Engineer: The site on this bacterial HPt domain-containing protein is mostly helical, with leucines lying beside acidic and polar side chains. How does a nanobody cover the greasy parts while satisfying the polar ones?

The target sequence is: MNLEELSSNLGLEKEDYLELLELLVGTGTQDINTLKEAVAANDADRAAKAAHSLKGATANLGLMDLSELARQAEMQAKQGTLQGIEEKIEALQAKLNEVATLAS

The starting nanobody is: EVQLVESGGGLVEAGGSLRLSCVASGLTDSIFMMAWFRQVPGQEREFVSHIRSLSGKTYYADSVKGRFTISRDNAKNAMYLQMNELKPDDTAVYYCAAVTLESNFNSGEDAYAFWGQGTQVTVSS

This is the structural model for those sequences.
């Protein structure tokens, strides 16, 4: 992902976009933690809501790979099955860590 | 979704001071920045000041620099505008606005997706 190209697509100055990514890392970490807790509690509705929040924020900032992973987790949780969702959560965390590196 | 409520407007003599408050509620963790705008009927809305949620970086319109100070209290989800040395030209409805992670960043001022209902400031000579 080219950070400079992405910031141009959203019509922001580079400095502004990096601060937005920093904010996303913070809220995205909270969403992933909520998702983990929901899975541990077998709470599919709460898991779907956390994944939905992450999907929306990442799409809005043009992070489409991350948003697609969040969409897949949301859809699985909406089907009422949390079997194997931990793999998706790990992939979400790995992608968010990449964003954190870019924002730093 | 973010809700914004302004307060602190009123009538004041030229040279006086007012402090505006804006309290945010809802998904406040997603707020990127909060801003004050003002509008005189029949005129376009004018940017006054903004403050970033993470860095605390501030910006001021030239017309208010040195007289107005923006600040925030993260514990209360509140933003303040201290207005000193008020002039009749500062008379307007003042609006609190927010940019969040859900805002449309392609649209400049339209990135302010959430607005309060406004508070009237009237400065008499």
């Amino acid at each position: 992902m080219n950070l400079e190209e992405l910031s141009s697509n959203l019509g922001l100055e580079k400095e502004d976009y990096l601060e937005l990514l920093e904010l996303l890392v913070g809220t995205g970490t909270q969403d992933i933690n909520t998702l983990k807790e929901a899975v541990a509690a077998n709470d599919a509705d709460r898991a779907a809501k956390a994944a939905h929040s992450l999907k929306g924020a990442t799409a809005n900032l043009g992070l489409m790979d991350l948003s697609e992973l969040a969409r897949q987790a949301e859809m699985q949780a909406k089907q009422g099955t949390l079997q194997g969702i931990e793999e998706k959560i790990e992939a979400l965390q790995a992608k968010l860590n990449e964003v954190a590196t870019l924002a730093s | 979704e973010v809700q914004l409520v302004e307060s602190g407007g009123g009538l004041v003599e030229a040279g006086g001071s007012l402090r505006l408050s804006c309290v945010a509620s809802g998904l406040t963790d997603s707020i990127f920045m909060m801003a004050w705008f003002r509008q005189v009927p029949g005129q376009e809305r004018e940017f006054v000041s903004h403050i970033r949620s993470l860095s605390g970086k501030t910006y001021y319109a030239d017309s208010v620099k040195g007289r107005f100070t923006i600040s925030r209290d993260n514990a209360k989800n509140a933003m303040y505008l201290q207005m000193n040395e008020l002039k009749p030209d500062d008379t307007a409805v003042y609006y609190c606005a927010a940019v969040t992670l859900e805002s449309n960043f392609n649209s400049g001022e339209d990135a302010y997706a959430f607005w309060g209902q406004g508070t009237q400031v009237t400065v008499s000579s």

Analyst: Every structure and binding effect discussed here is computed, not measured. Numbering runs sequentially along each chain, with no antibody scheme. Substitutions are always in the binder, and each variant is built on and compared with the best design so far.

Engineer: True or false: S55->G with F105->Y strengthens binding.

Analyst: False; predicted binding is far weaker, so the starting design stays. S55 in CDR2 hydrogen bonds to target E19, and F105 in CDR3 rests against target L12, L20, N60 and L61. The variant has no reliable pose. Removing one hydroxyl and placing another among leucines could both be costly.

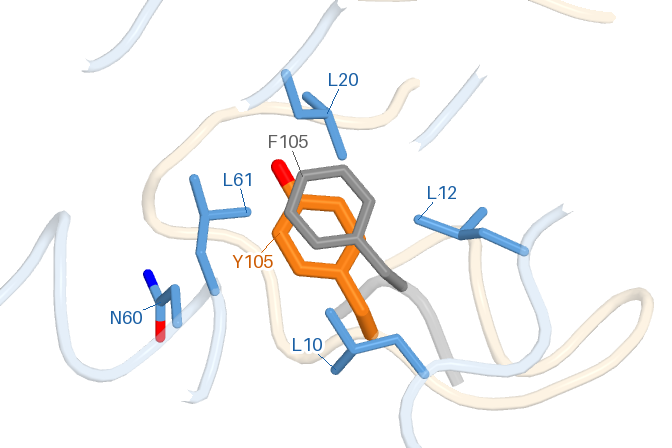
F105->Y near target L10, L12, L20, N60 and L61, with the old side chain gray, the new one orange and target residues blue. In every panel, a dashed line is a polar contact in that particular model; the description keeps to bonds found in a majority of the models.

Engineer: Is E102->Y something I'd regret ordering?

Analyst: No, it improves predicted binding and becomes the best design so far. E102 in CDR3 only grazes target N60, whereas tyrosine hydrogen bonds to S53 and lies against G56 and A57. Those small residues probably leave room for a ring to reach the helix. Binder N106 also gains a hydrogen bond to the backbone of target N9.

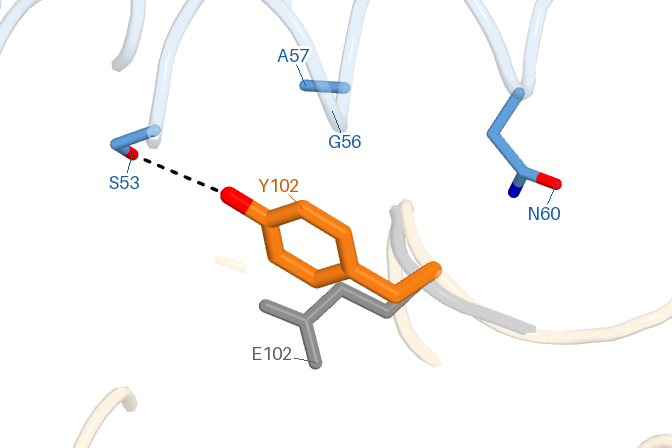
E102->Y beside target S53, G56, A57 and N60.

Engineer: How would binding shift with L101->I and Y102->E?

Analyst: It would likely weaken, so Y102 stays. L101 in CDR3 nestles against target L23, L24, T27 and L61. Isoleucine keeps the backbone hydrogen bond to N60 but trades T27 for A57. Glutamate at 102 loses S53 and G56, and binder F32 loses target D16. Undoing the previous gain may explain much of the decline.

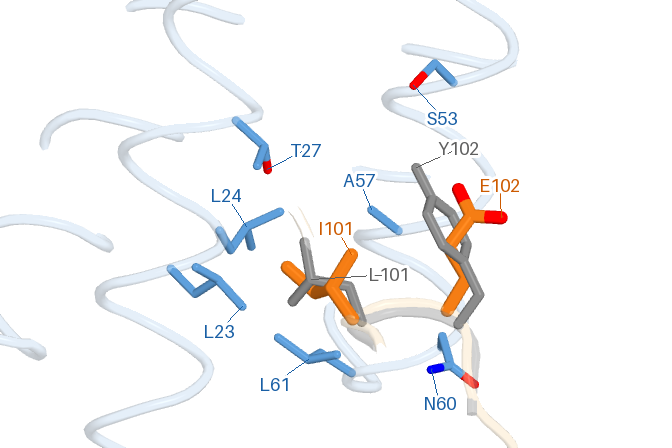
L101->I and Y102->E with target L23, L24, T27, S53, A57, N60 and L61.

Engineer: True or false: Y102->H with S103->T strengthens binding.

Analyst: False; modelled binding drops sharply, and neither is kept. Histidine touches target S53 and A57 but lacks tyrosine's hydrogen bond. Threonine preserves the backbone bond from 103 to target N60. Further along CDR3, F105 loses target L12 and N106 loses N9 and L10, suggesting that the loop sits differently.

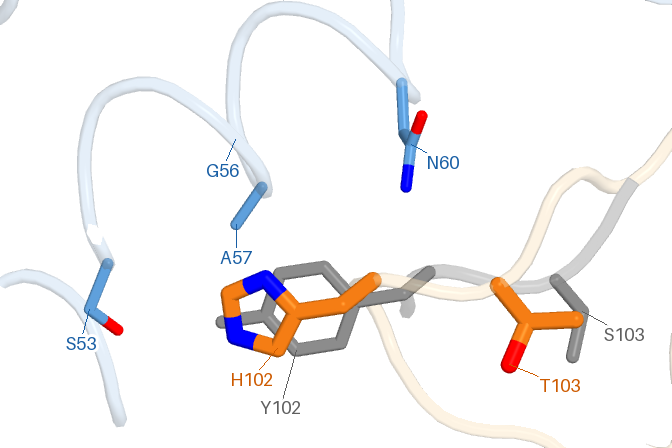
Y102->H and S103->T near target S53, G56, A57 and N60.

Engineer: Would I regret ordering S30->Y with L101->S?

Analyst: Probably; predicted binding is much worse, so both are dropped. S30 in CDR1 only brushes target L23 and T27, while L101 fills a leucine-lined patch. No trustworthy pose emerges. A small polar serine would leave that patch poorly covered, though the added tyrosine could also interfere.

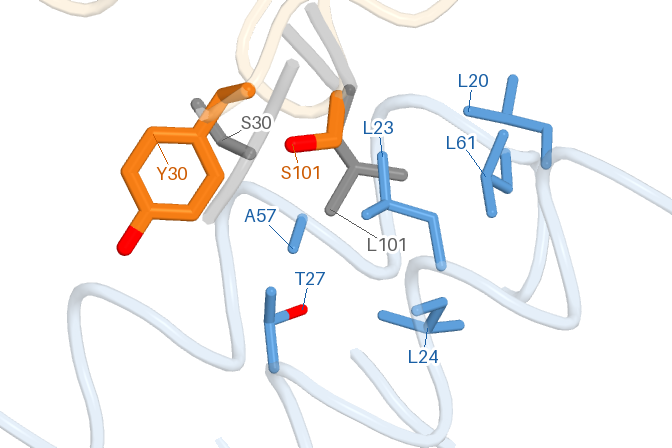
L101->S and S30->Y with target L20, L23, L24, T27, A57 and L61.

Engineer: What happens to binding with F32->Y and Y102->I?

Analyst: It is expected to weaken greatly, and the pair is set aside. F32 in CDR1 lies against target D16, E19 and L20, and tyrosine retains only the latter two. Isoleucine at 102 gives up S53, G56 and A57 and merely skims N60. Binder N106 also loses its bond to target N9. With both loops affected, neither substitution can be singled out.

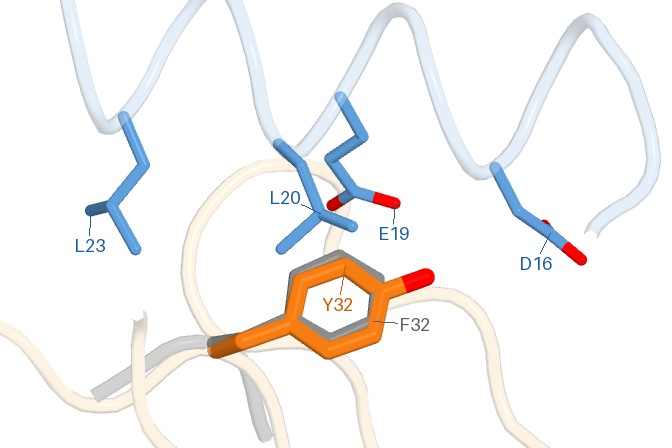
F32->Y beside target D16, E19, L20 and L23.

Engineer: True or false: R52->K with L101->S strengthens binding.

Analyst: False; the prediction is far weaker binding, and neither carries forward. R52 in CDR2 forms salt bridges with target D16 and E19, but the variant has no dependable pose. Lysine keeps the charge without arginine's broad hydrogen-bonding head. L101->S is common to this result and the earlier one with S30->Y, making it the likelier culprit.

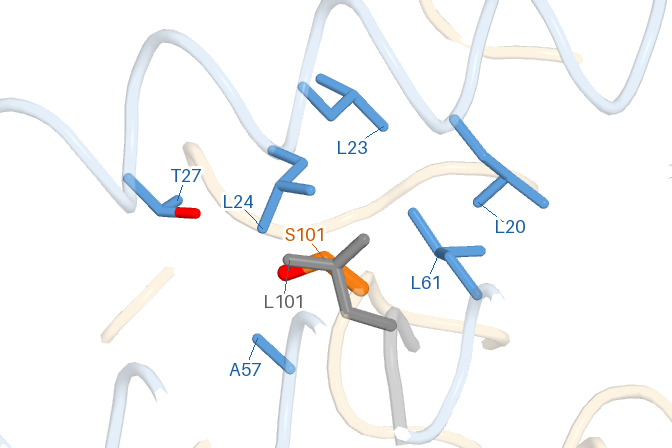
L101->S among target L20, L23, L24, T27, A57 and L61.

Engineer: Is F32->L with L54->R an order I'd regret?

Analyst: Probably; computed binding falls steeply, so both are discarded. Leucine at 32 loses target D16. L54 in CDR2 leans on target E19, E22 and L23, whereas arginine hardly reaches E22. Binder R52 loses its packing against E19 and S55 its hydrogen bonds there, although Y102 gains a backbone bond to target N60. A positive charge near acids does not guarantee a salt bridge.

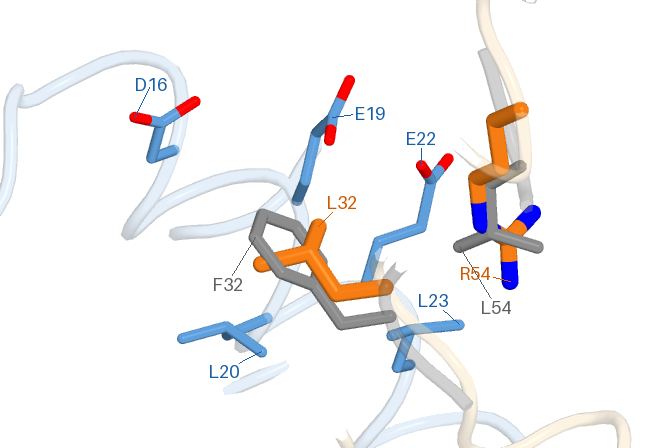
F32->L and L54->R with target D16, E19, L20, E22 and L23.

Engineer: How would binding shift if the binder took on D29->N and F32->W?

Analyst: It would probably strengthen, making this the best design so far. D29 in CDR1 makes only glancing contact, while asparagine settles against target T27 and hydrogen bonds to Q30. Tryptophan keeps D16, E19 and L20 and adds a hydrogen bond to E19, plausibly through its ring NH. Either substitution could drive the gain, which comes despite binder N106 losing target N9 and L10.

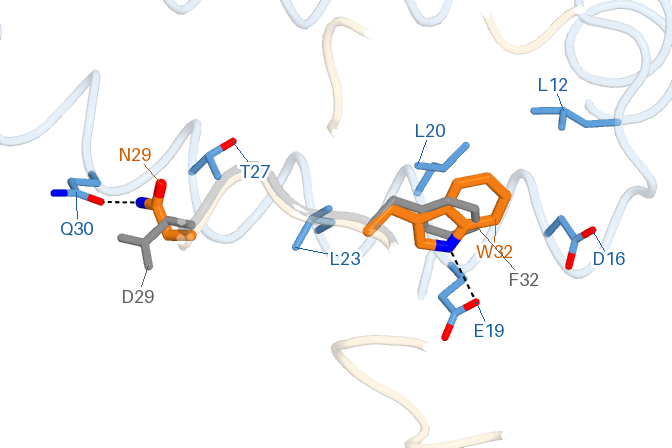
F32->W and D29->N with target D16, E19, L20, T27 and Q30.

Engineer: True or false: S55->H with F105->L strengthens binding.

Analyst: True, predicted binding improves, and this becomes the best design so far. Histidine exchanges serine's hydrogen bonds to target E19 for one to E22. Leucine keeps target L12 and L20 but releases L10 and L61. The contacts alone don't explain the gain, and it can't be assigned to either substitution.

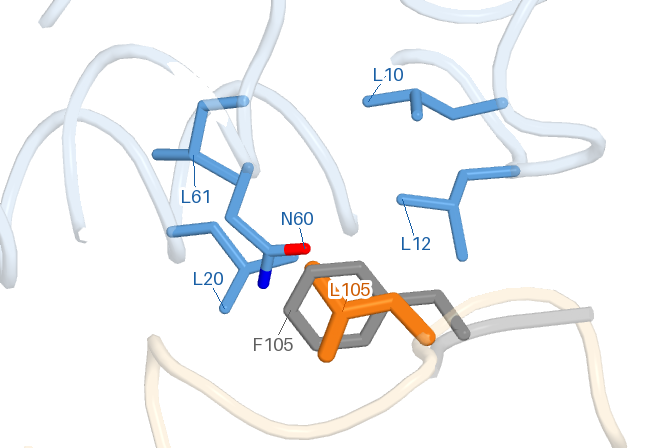
F105->L near target L10, L12, L20, N60 and L61.

Engineer: Would I regret ordering M33->I?

Analyst: Not really; predicted binding is essentially unchanged, and M33 stays. Neither side chain at this CDR1 position has lasting contact with the target, which probably explains the tolerance. Binder L54 picks up target E19 without evident benefit.

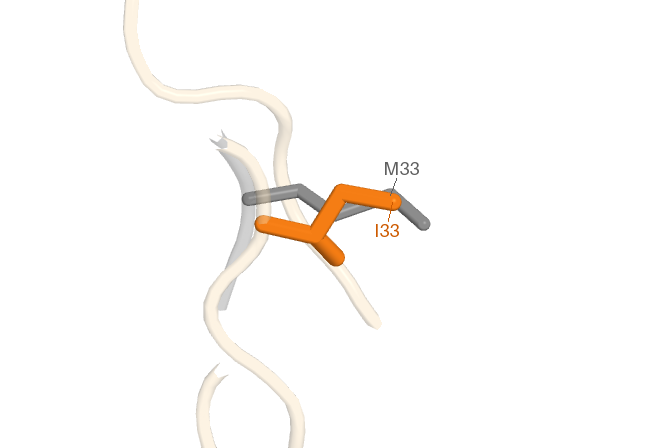
M33->I, with no target residue close enough to be drawn.

Engineer: How would binding respond to L101->E with S103->D?

Analyst: It would likely weaken a great deal, so neither is adopted. L101 covers target L23, L24, T27, A57 and L61, and both original residues hydrogen bond through the backbone to N60. The variant cannot be placed with confidence. Burying a carboxylate among leucines is costly, and the already acidic site may repel the added charges.

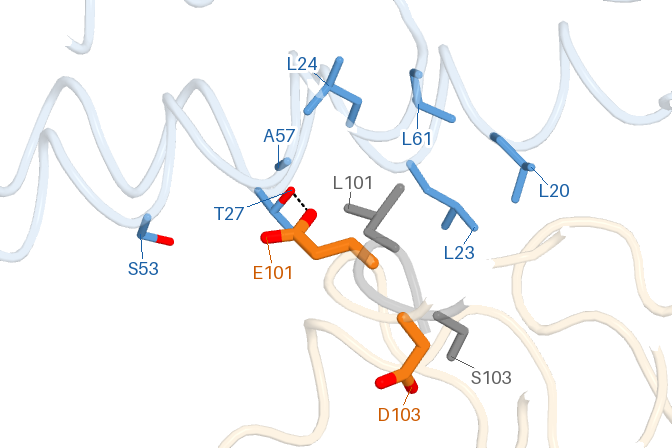
L101->E and S103->D with target L20, L23, L24, T27, S53, A57 and L61.

Engineer: True or false: L54->S with N106->Q strengthens binding.

Analyst: False; modelled binding is much weaker, and both are left behind. Glutamine touches target L10 just as N106 does in the best design so far. Serine, however, loses L23 and only grazes E19 and E22. Binder W32 and R52 stop packing against target E19, and H55 loses its bond to E22. That suggests L54 helps seat its neighbours, though it isn't changed alone.

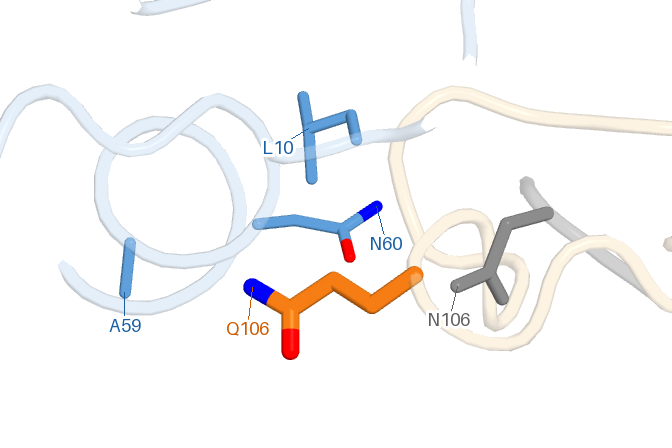
N106->Q near target L10, A59 and N60, with the old binder laid onto the new pose.

Engineer: Is Y102->T with N106->G something I'd regret?

Analyst: Not really; computed binding is about the same, and the best design so far stands. Threonine gives up tyrosine's hydrogen bonds to target S53 and only skims G56, A57 and N60. Glycine loosens contact with target L10, and binder R52 packs less against target E19. These losses don't explain the even result. Glycine might compensate by relaxing the loop, but tyrosine appears dispensable in this combination.

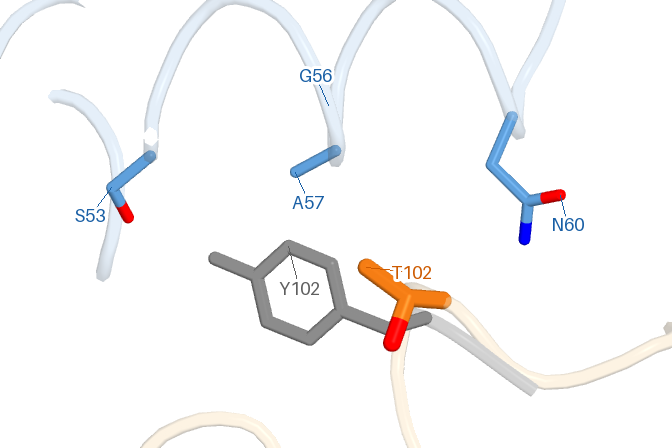
Y102->T beside target S53, G56, A57 and N60.

Engineer: How would binding shift with R52->N?

Analyst: It would likely become far weaker, so R52 stays. Arginine's salt bridges to target D16 and E19 give way to a hydrogen bond with E19, and new packing of binder H55 against E19 doesn't make up for it. As a lone substitution, this is good evidence that the acidic pair favors a long, positive side chain.

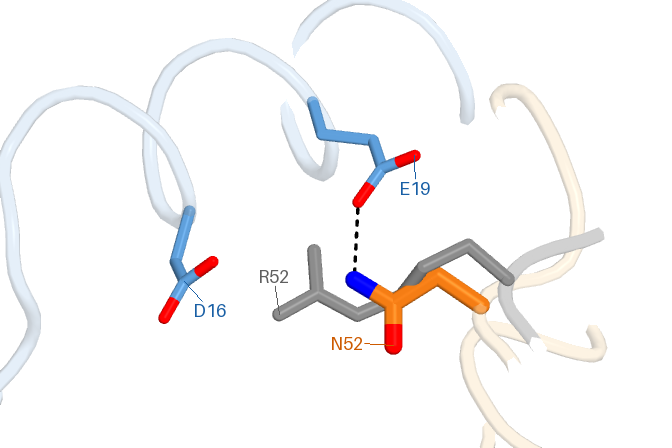
R52->N facing target D16 and E19.

Engineer: True or false: L54->T with Y102->F strengthens binding.

Analyst: False; predicted binding gets weaker, and neither is retained. Threonine keeps target E22 but loses L23, and binder W32 and R52 again lose packing against target E19. Phenylalanine still covers G56 and A57 but has no hydroxyl for S53. Since the Y102->T variant holds level without those hydrogen bonds, position 54 may matter more here.

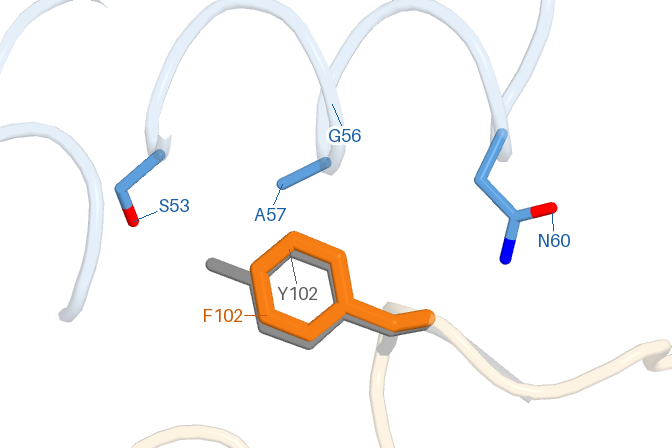
Y102->F beside target S53, G56, A57 and N60.

Engineer: Would I regret ordering S103->L?

Analyst: Probably; expected binding is much worse, so serine stays. The backbone hydrogen bond to target N60 survives, and the contacts offer no explanation. The earlier variant containing S103->T also fares badly in the predictions, so a small side chain may be needed for the loop's shape.

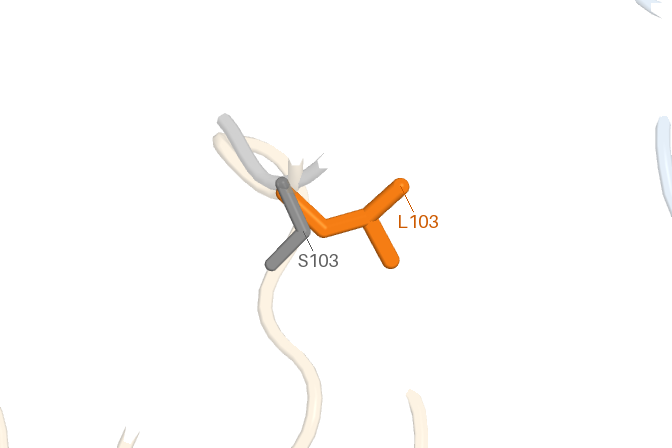
S103->L, with no target residue close enough to be drawn.

Engineer: How would binding shift with L54->P and L101->Q?

Analyst: It would likely weaken sharply, and neither is taken forward. Both leucines touch target L23, and without them no credible pose appears. Proline may distort CDR2, while glutamine would put a polar amide into the greasy patch.

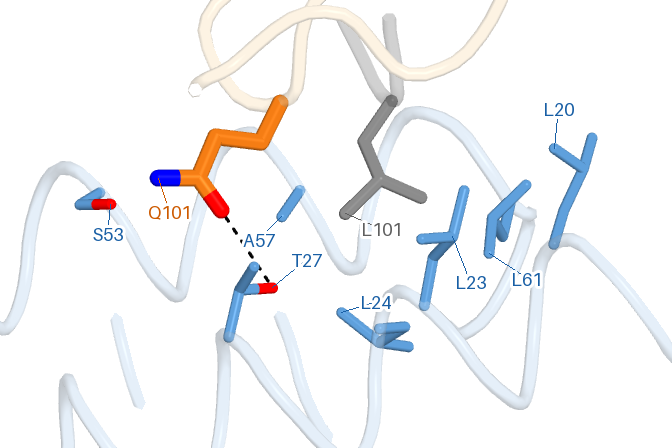
L101->Q among target L20, L23, L24, T27, S53, A57 and L61.

Engineer: Which design is best overall?

Analyst: The one carrying D29->N, F32->W, S55->H, E102->Y and F105->L. It is predicted to bind far better than the start, with a confidently modelled interface.

Its sequence is: EVQLVESGGGLVEAGGSLRLSCVASGLTNSIWMMAWFRQVPGQEREFVSHIRSLHGKTYYADSVKGRFTISRDNAKNAMYLQMNELKPDDTAVYYCAAVTLYSNLNSGEDAYAFWGQGTQVTVSS

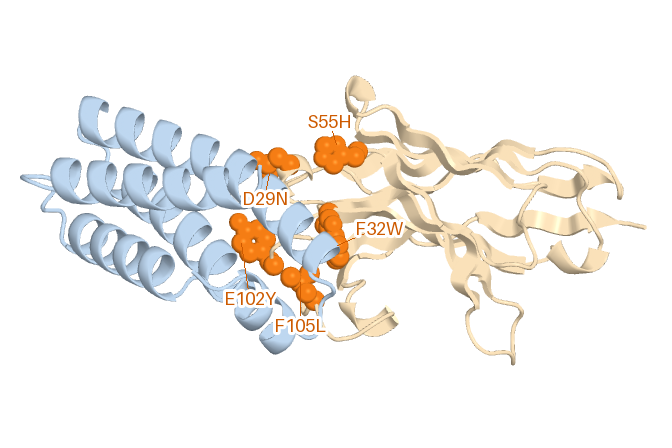
The whole final complex, with the target pale blue, the binder pale orange and side chains that differ from the start as orange spheres.

Engineer: What does this target want from a binder?

Analyst: The predictions favor hydrophobic cover for its leucines: binder L101 against target L23, L24 and L61, L54 against E22 and L23, and L105 against L12 and L20. For the acidic edge, they favor arginine at 52 bridging D16 and E19. Binder N29, W32 and H55 add hydrogen bonds to target Q30, E19 and E22 respectively, though each enters as part of a pair.

In CDR3, the modelled backbone at 101 and 103 holds target N60, with serine preferred at 103. Tyrosine at 102 suits target S53, G56 and A57, although threonine does about as well alongside G106.

The predictions argue against removing the charge at 52 or adding bulk at 103. From paired substitutions, they also disfavor polar or charged residues at 101 and small, charged or proline replacements at 54.